The target was a YqcC-like domain-containing protein from Thalassolituus, possibly a single domain of a longer chain, with the sequence: MSTQHSLLASYLLKLESALQQHELWSTDSPSALQLSSLQPFCVDTLTIEQWLQYILIPRFSALVATGADLPIIPADNGMAGMADIAFNQRNIRANEVVDLIRAIDSLLEAPWP

Its binding site was a largely hydrophobic surface formed by helices and adjoining loops. Design began from a helical minibinder of 77 residues: DWWDWWIKVLIQMIIALLKALREIRKKRGKLTPEERKNKRKLIKLAKKYIRRLAEHNPENREEAKEYLEEVEELEED

All structures and outcomes described here were predicted by computation, and none came from an assay. Initially, the binder's first helix lay across target Trp51, Phe60, Met79 and Met82, while its second reached target Asp76, Ile85 and Trp112. Each candidate was derived from the best design so far and compared with it.

The first candidate, Ala16→Arg with Ile24→Glu, was predicted to be neutral and was not retained. Arg16 hydrogen-bonded to the backbone of target Val43 and Leu46, to no evident advantage, while Glu24 lost a marginal contact with target Gln89.

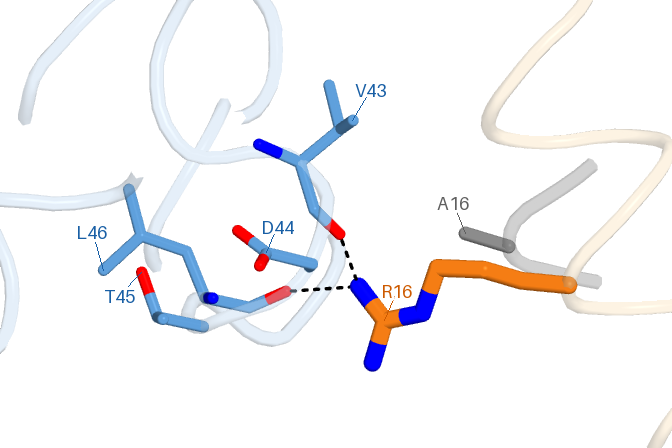
Ala16→Arg, with the old side chain in gray, the new one in orange, and target Val43, Asp44, Thr45 and Leu46 in blue. Each close-up shows one of several predicted models, with close polar atoms joined by dashes; the discussion ignores those that don't recur across predictions.

Ala20→His left predicted affinity about the same and was set aside. Like alanine, the larger histidine only grazed target Gln89, suggesting a peripheral position.

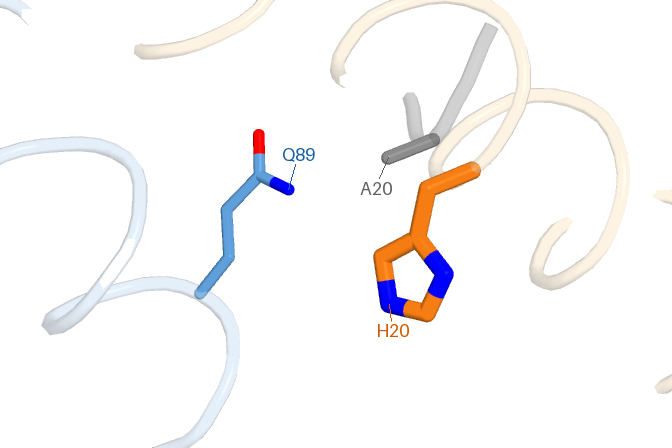
Ala20→His beside target Gln89.

Trp3→Leu with Val9→Asp came out ahead in the prediction, and both were carried forward. Leu3 gave up the tryptophan's packing against target Trp112 and Pro113. Asp9 exchanged contacts with target Phe41 and Trp51 for one with target Val43 and a salt bridge to target Arg59. Charge pairing may have helped, but neither substitution was tested alone.

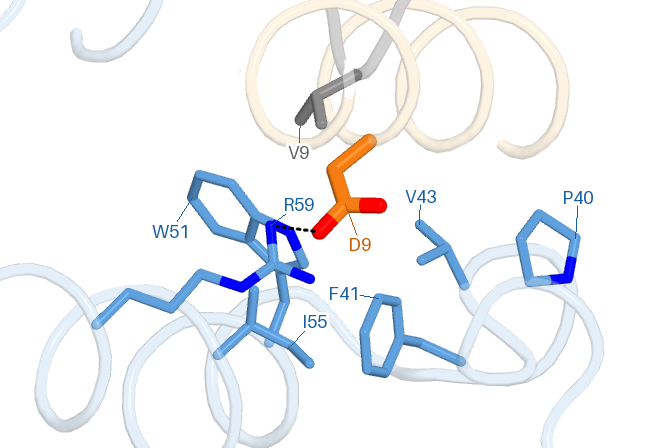
Val9→Asp among target Phe41, Val43, Trp51 and Arg59.

Leu10→Lys was expected to reduce affinity greatly and was rejected. Lysine still lay against target Trp51 and Met79 and also reached target Met82, but burying a charge among these nonpolar side chains was probably costly.

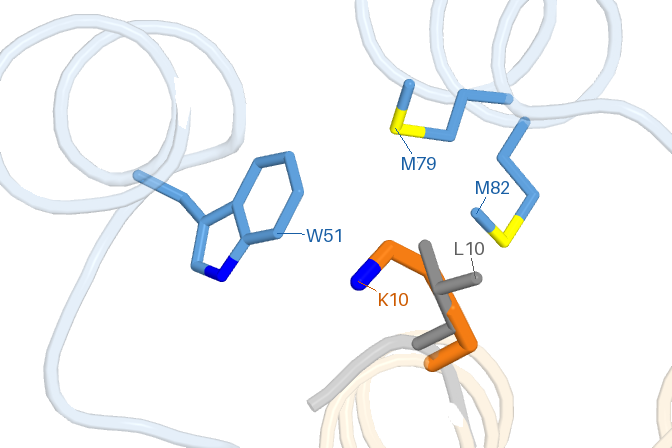
Leu10→Lys with target Trp51, Met79 and Met82.

Asp9→Tyr with Leu45→Asn was predicted to be strongly deleterious and was discarded. Tyr9 met target Trp51 and Met79 but forfeited the salt bridge, and Asn45, in the second helix, lost contact with target Gly78. The binder shifted, separating its Leu10 from target Trp51 and Met79.

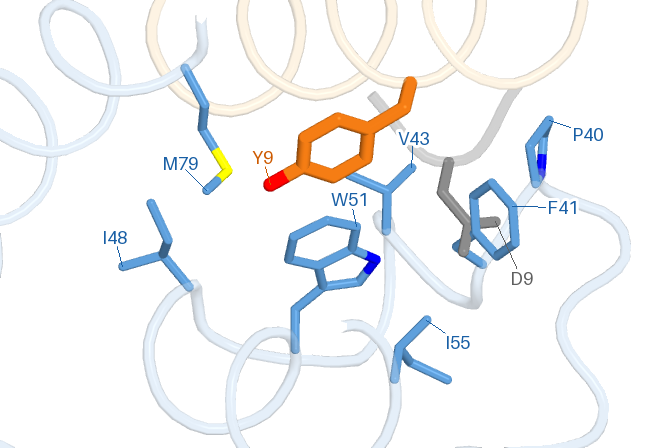
Asp9→Tyr amid target Val43, Trp51 and Met79.

Trp6→Phe was expected to enhance affinity and joined the best design so far. The smaller ring kept contact with target Trp51, Phe60, Ile73 and Met79, though not Leu56. Binder Tyr49 gained packing against target Gly78 and a hydrogen bond to the backbone of target Met79, while binder Lys48 lost its salt bridge to target Asp76. Phenylalanine may have fitted this hydrophobic pocket in a way that let the second helix settle closer.

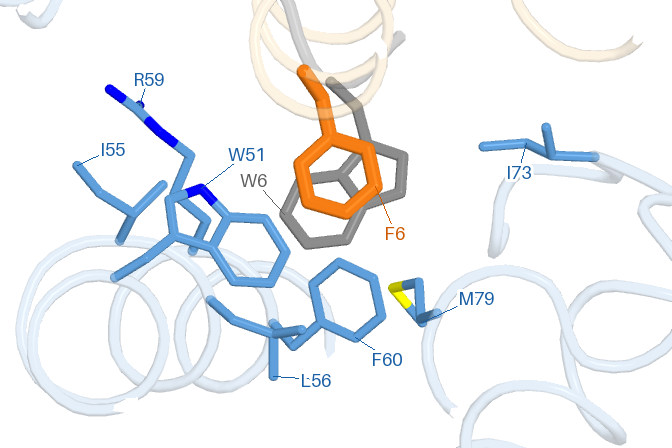
Trp6→Phe surrounded by target Trp51, Leu56, Phe60, Ile73 and Met79.

A candidate combining Leu10→Lys and Ala16→Phe was expected to be a far weaker binder and was dropped. It could not be placed reliably on the target, so its contacts were uninterpretable, although the earlier result suggested that Lys10 alone could account for the loss.

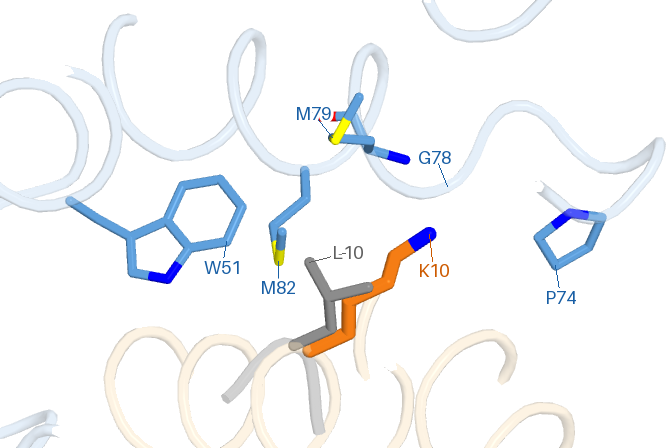
Leu10→Lys shown with target Trp51, Met79 and Met82.

Ala16→Tyr was predicted to be neutral and was not adopted. Alanine had only brushed target Val43, and the aromatic ring found no lasting partner.

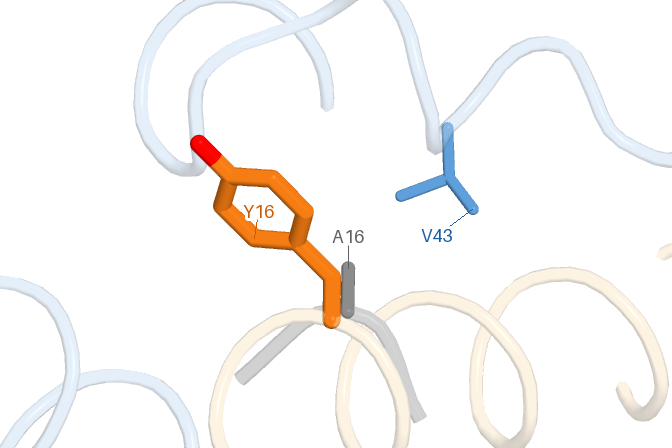
Ala16→Tyr near target Val43.

With Leu3→Arg, the design came out behind in the prediction, so leucine stayed. Arginine left target Pro71 and Ile73 for target Trp112, and binder Tyr49 also lost touch with target Ile73. A compact nonpolar side chain seemed better suited to this loop.

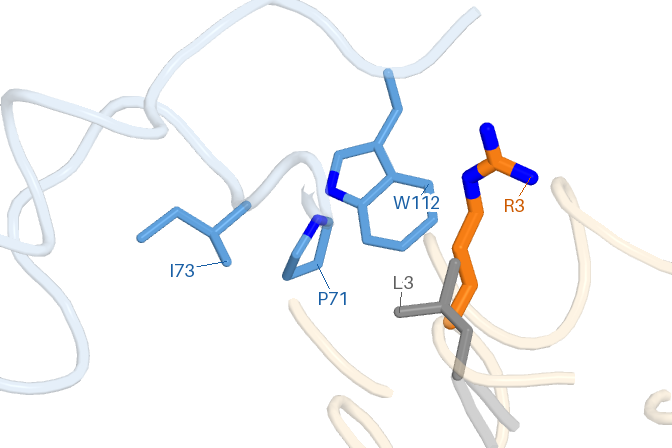
Leu3→Arg with target Pro71, Ile73 and Trp112.

Lys48→Val made no appreciable difference to predicted affinity and was not kept. Either side chain rested against target Ala75, suggesting that the charge was dispensable in this design.

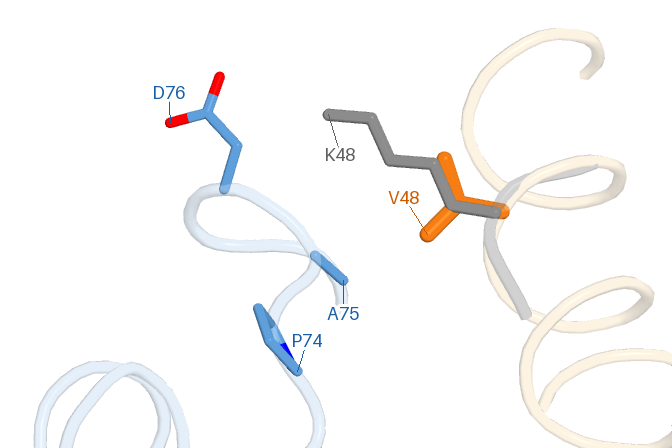
Lys48→Val alongside target Pro74, Ala75 and Asp76.

Together, Phe6→Leu and Met13→Ala were expected to reduce affinity sharply and were rejected. Leu6 retained target Trp51 and Phe60 but no longer reached Ile73 or Met79, and Ala13 lost the methionine's contact with target Trp51. Both probably left the hydrophobic centre underfilled, though their effects could not be separated.

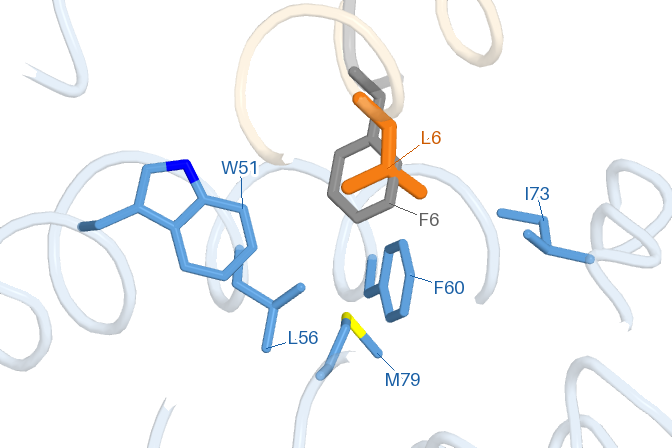
Phe6→Leu among target Trp51, Phe60, Ile73 and Met79.

Trp2→Val came out level in the prediction, and tryptophan remained. Valine preserved contacts with target Leu63 and Pro71 but not Phe60, which binder Trp5 took up, perhaps in compensation.

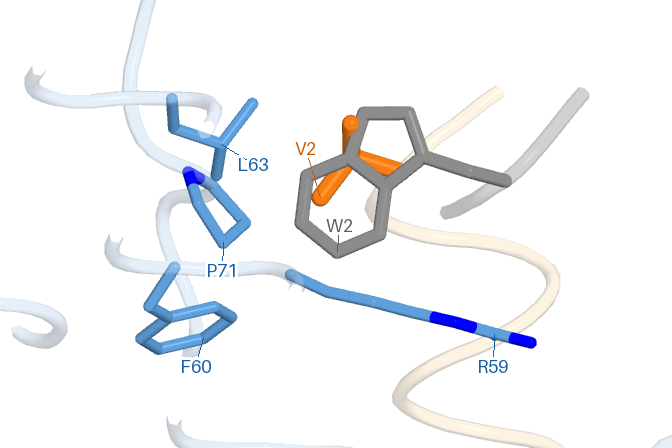
Trp2→Val with target Arg59, Phe60, Leu63 and Pro71.

Asn38→Glu with Arg52→Ile, both in the second helix, was predicted to be beneficial and gave the best design so far. Glu38 lay against target Ile85 as asparagine had, whereas Ile52 packed against target Ile73 and Pro74, which arginine had scarcely reached. Binder Phe6, Leu10 and Lys48 also regained target Leu56, Met82 and Asp76, respectively. A better nonpolar match to the loop was plausible, but neither substitution could be credited individually.

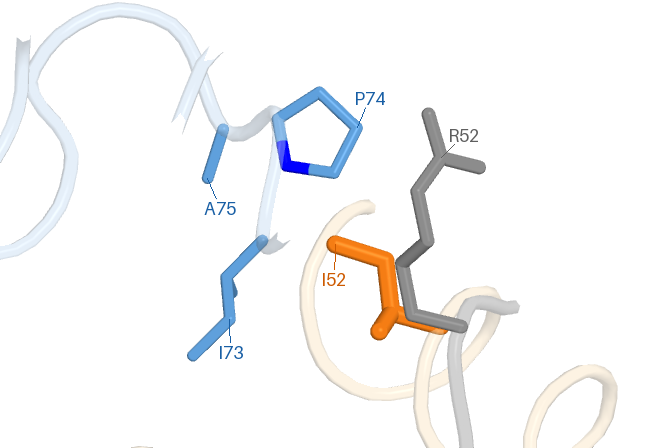
Arg52→Ile beside target Ile73, Pro74 and Ala75.

Met13→Thr with Ile14→Tyr fell far behind in the prediction and was abandoned. Both original residues had touched target Met82, and Met13 also target Trp51. No dependable bound arrangement emerged, so disruption of that packing by a short polar residue or a bulky ring remained conjecture.

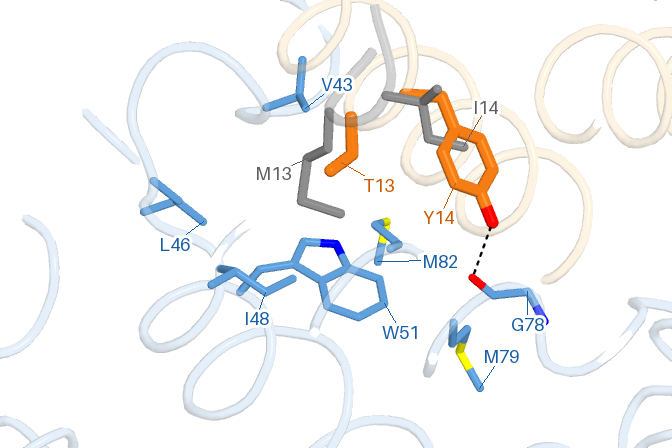
Met13→Thr and Ile14→Tyr with target Trp51, Met79 and Met82.

Leu45→Ile with Lys65→Arg was expected to leave affinity essentially unchanged and was not taken forward. Isoleucine covered target Gly78 and Gly81 as leucine had, and binder position 65, in the third helix, made no persistent contact with the target in either form.

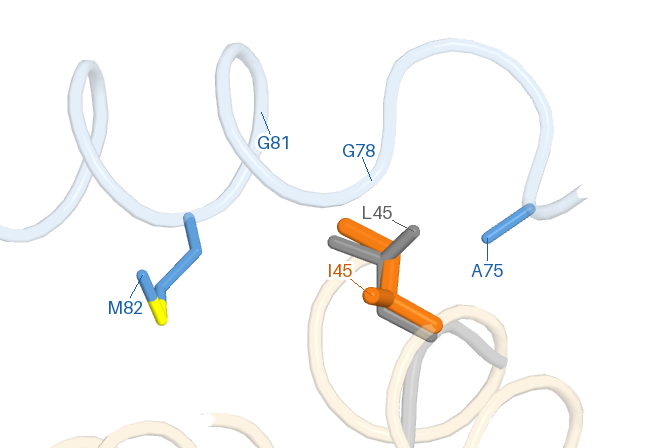
Leu45→Ile near target Gly78 and Gly81.

The candidate bearing Lys8→Trp and Leu17→Tyr was expected to be a much weaker binder and was discarded. Trp8 lost a glancing contact with target Pro40, while Tyr17 kept the leucine's contact with target Ala86. These local changes did not explain so large an effect, although binder Trp5, Phe6 and Tyr49 also lost some packing.

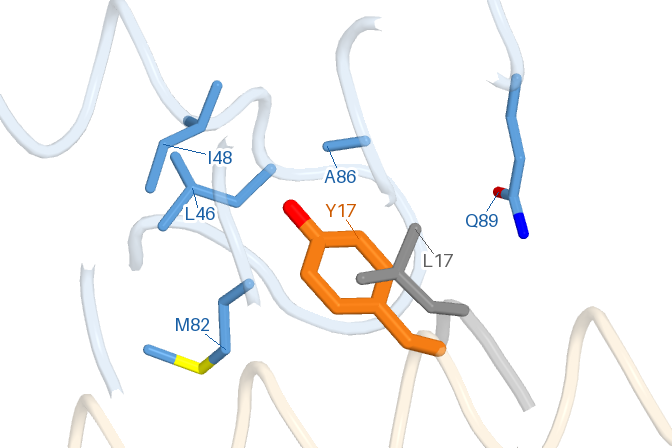
Leu17→Tyr with target Met82, Ala86 and Gln89.

Asp9→Tyr on its own was predicted to be strongly deleterious, and aspartate was kept. Tyrosine maintained contact with target Trp51 and added packing and a backbone hydrogen bond at target Leu46. Asp9 no longer formed its salt bridge in the best design so far, so the contacts offered no clear explanation; the ring may simply have been too bulky.

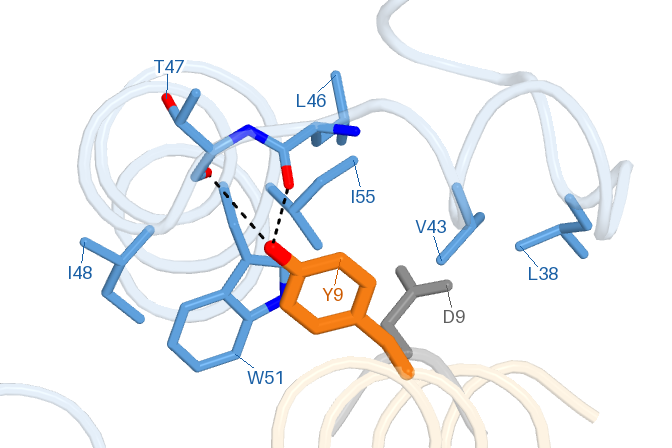
Asp9→Tyr among target Val43, Leu46 and Trp51.

The best design overall carried Trp3→Leu, Trp6→Phe, Val9→Asp, Asn38→Glu and Arg52→Ile. It had a confidently modelled interface and was expected to be a far stronger binder than the starting design. Its sequence was: DWLDWFIKDLIQMIIALLKALREIRKKRGKLTPEERKEKRKLIKLAKKYIRILAEHNPENREEAKEYLEEVEELEED

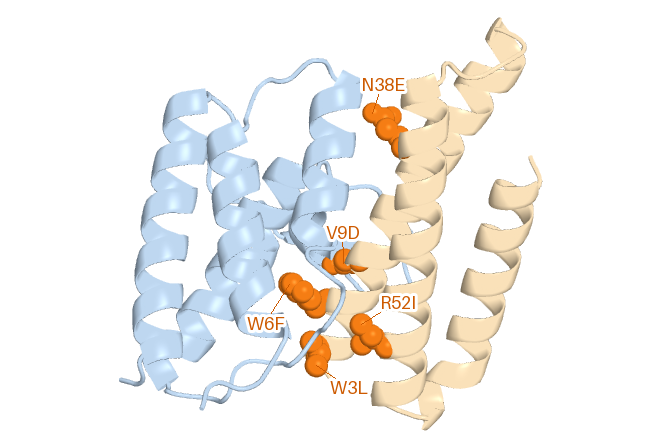
The whole final complex, with the target in pale blue, the binder in pale orange and the side chains that differ from the start as orange spheres.

Taken together, the predictions favored a hydrophobic first helix covering target Trp51, Phe60, Met79 and Met82. On the binder, this meant phenylalanine rather than tryptophan at position 6, leucine at 10 and, on the evidence of paired substitutions only, the nonpolar Met13, Ile14 and Leu17. The favored design also placed a small acidic residue at position 9 and the aliphatic Leu3 and Ile52 against the target loop from Pro71 to Pro74. Binder Tyr49 and either leucine or isoleucine at 45 covered target Gly78. The predictions disfavored lysine at binder position 10, arginine at 3, tyrosine at 9 and shrinking 6 and 13 together, while larger side chains at the peripheral positions 16 and 20 brought no predicted gain.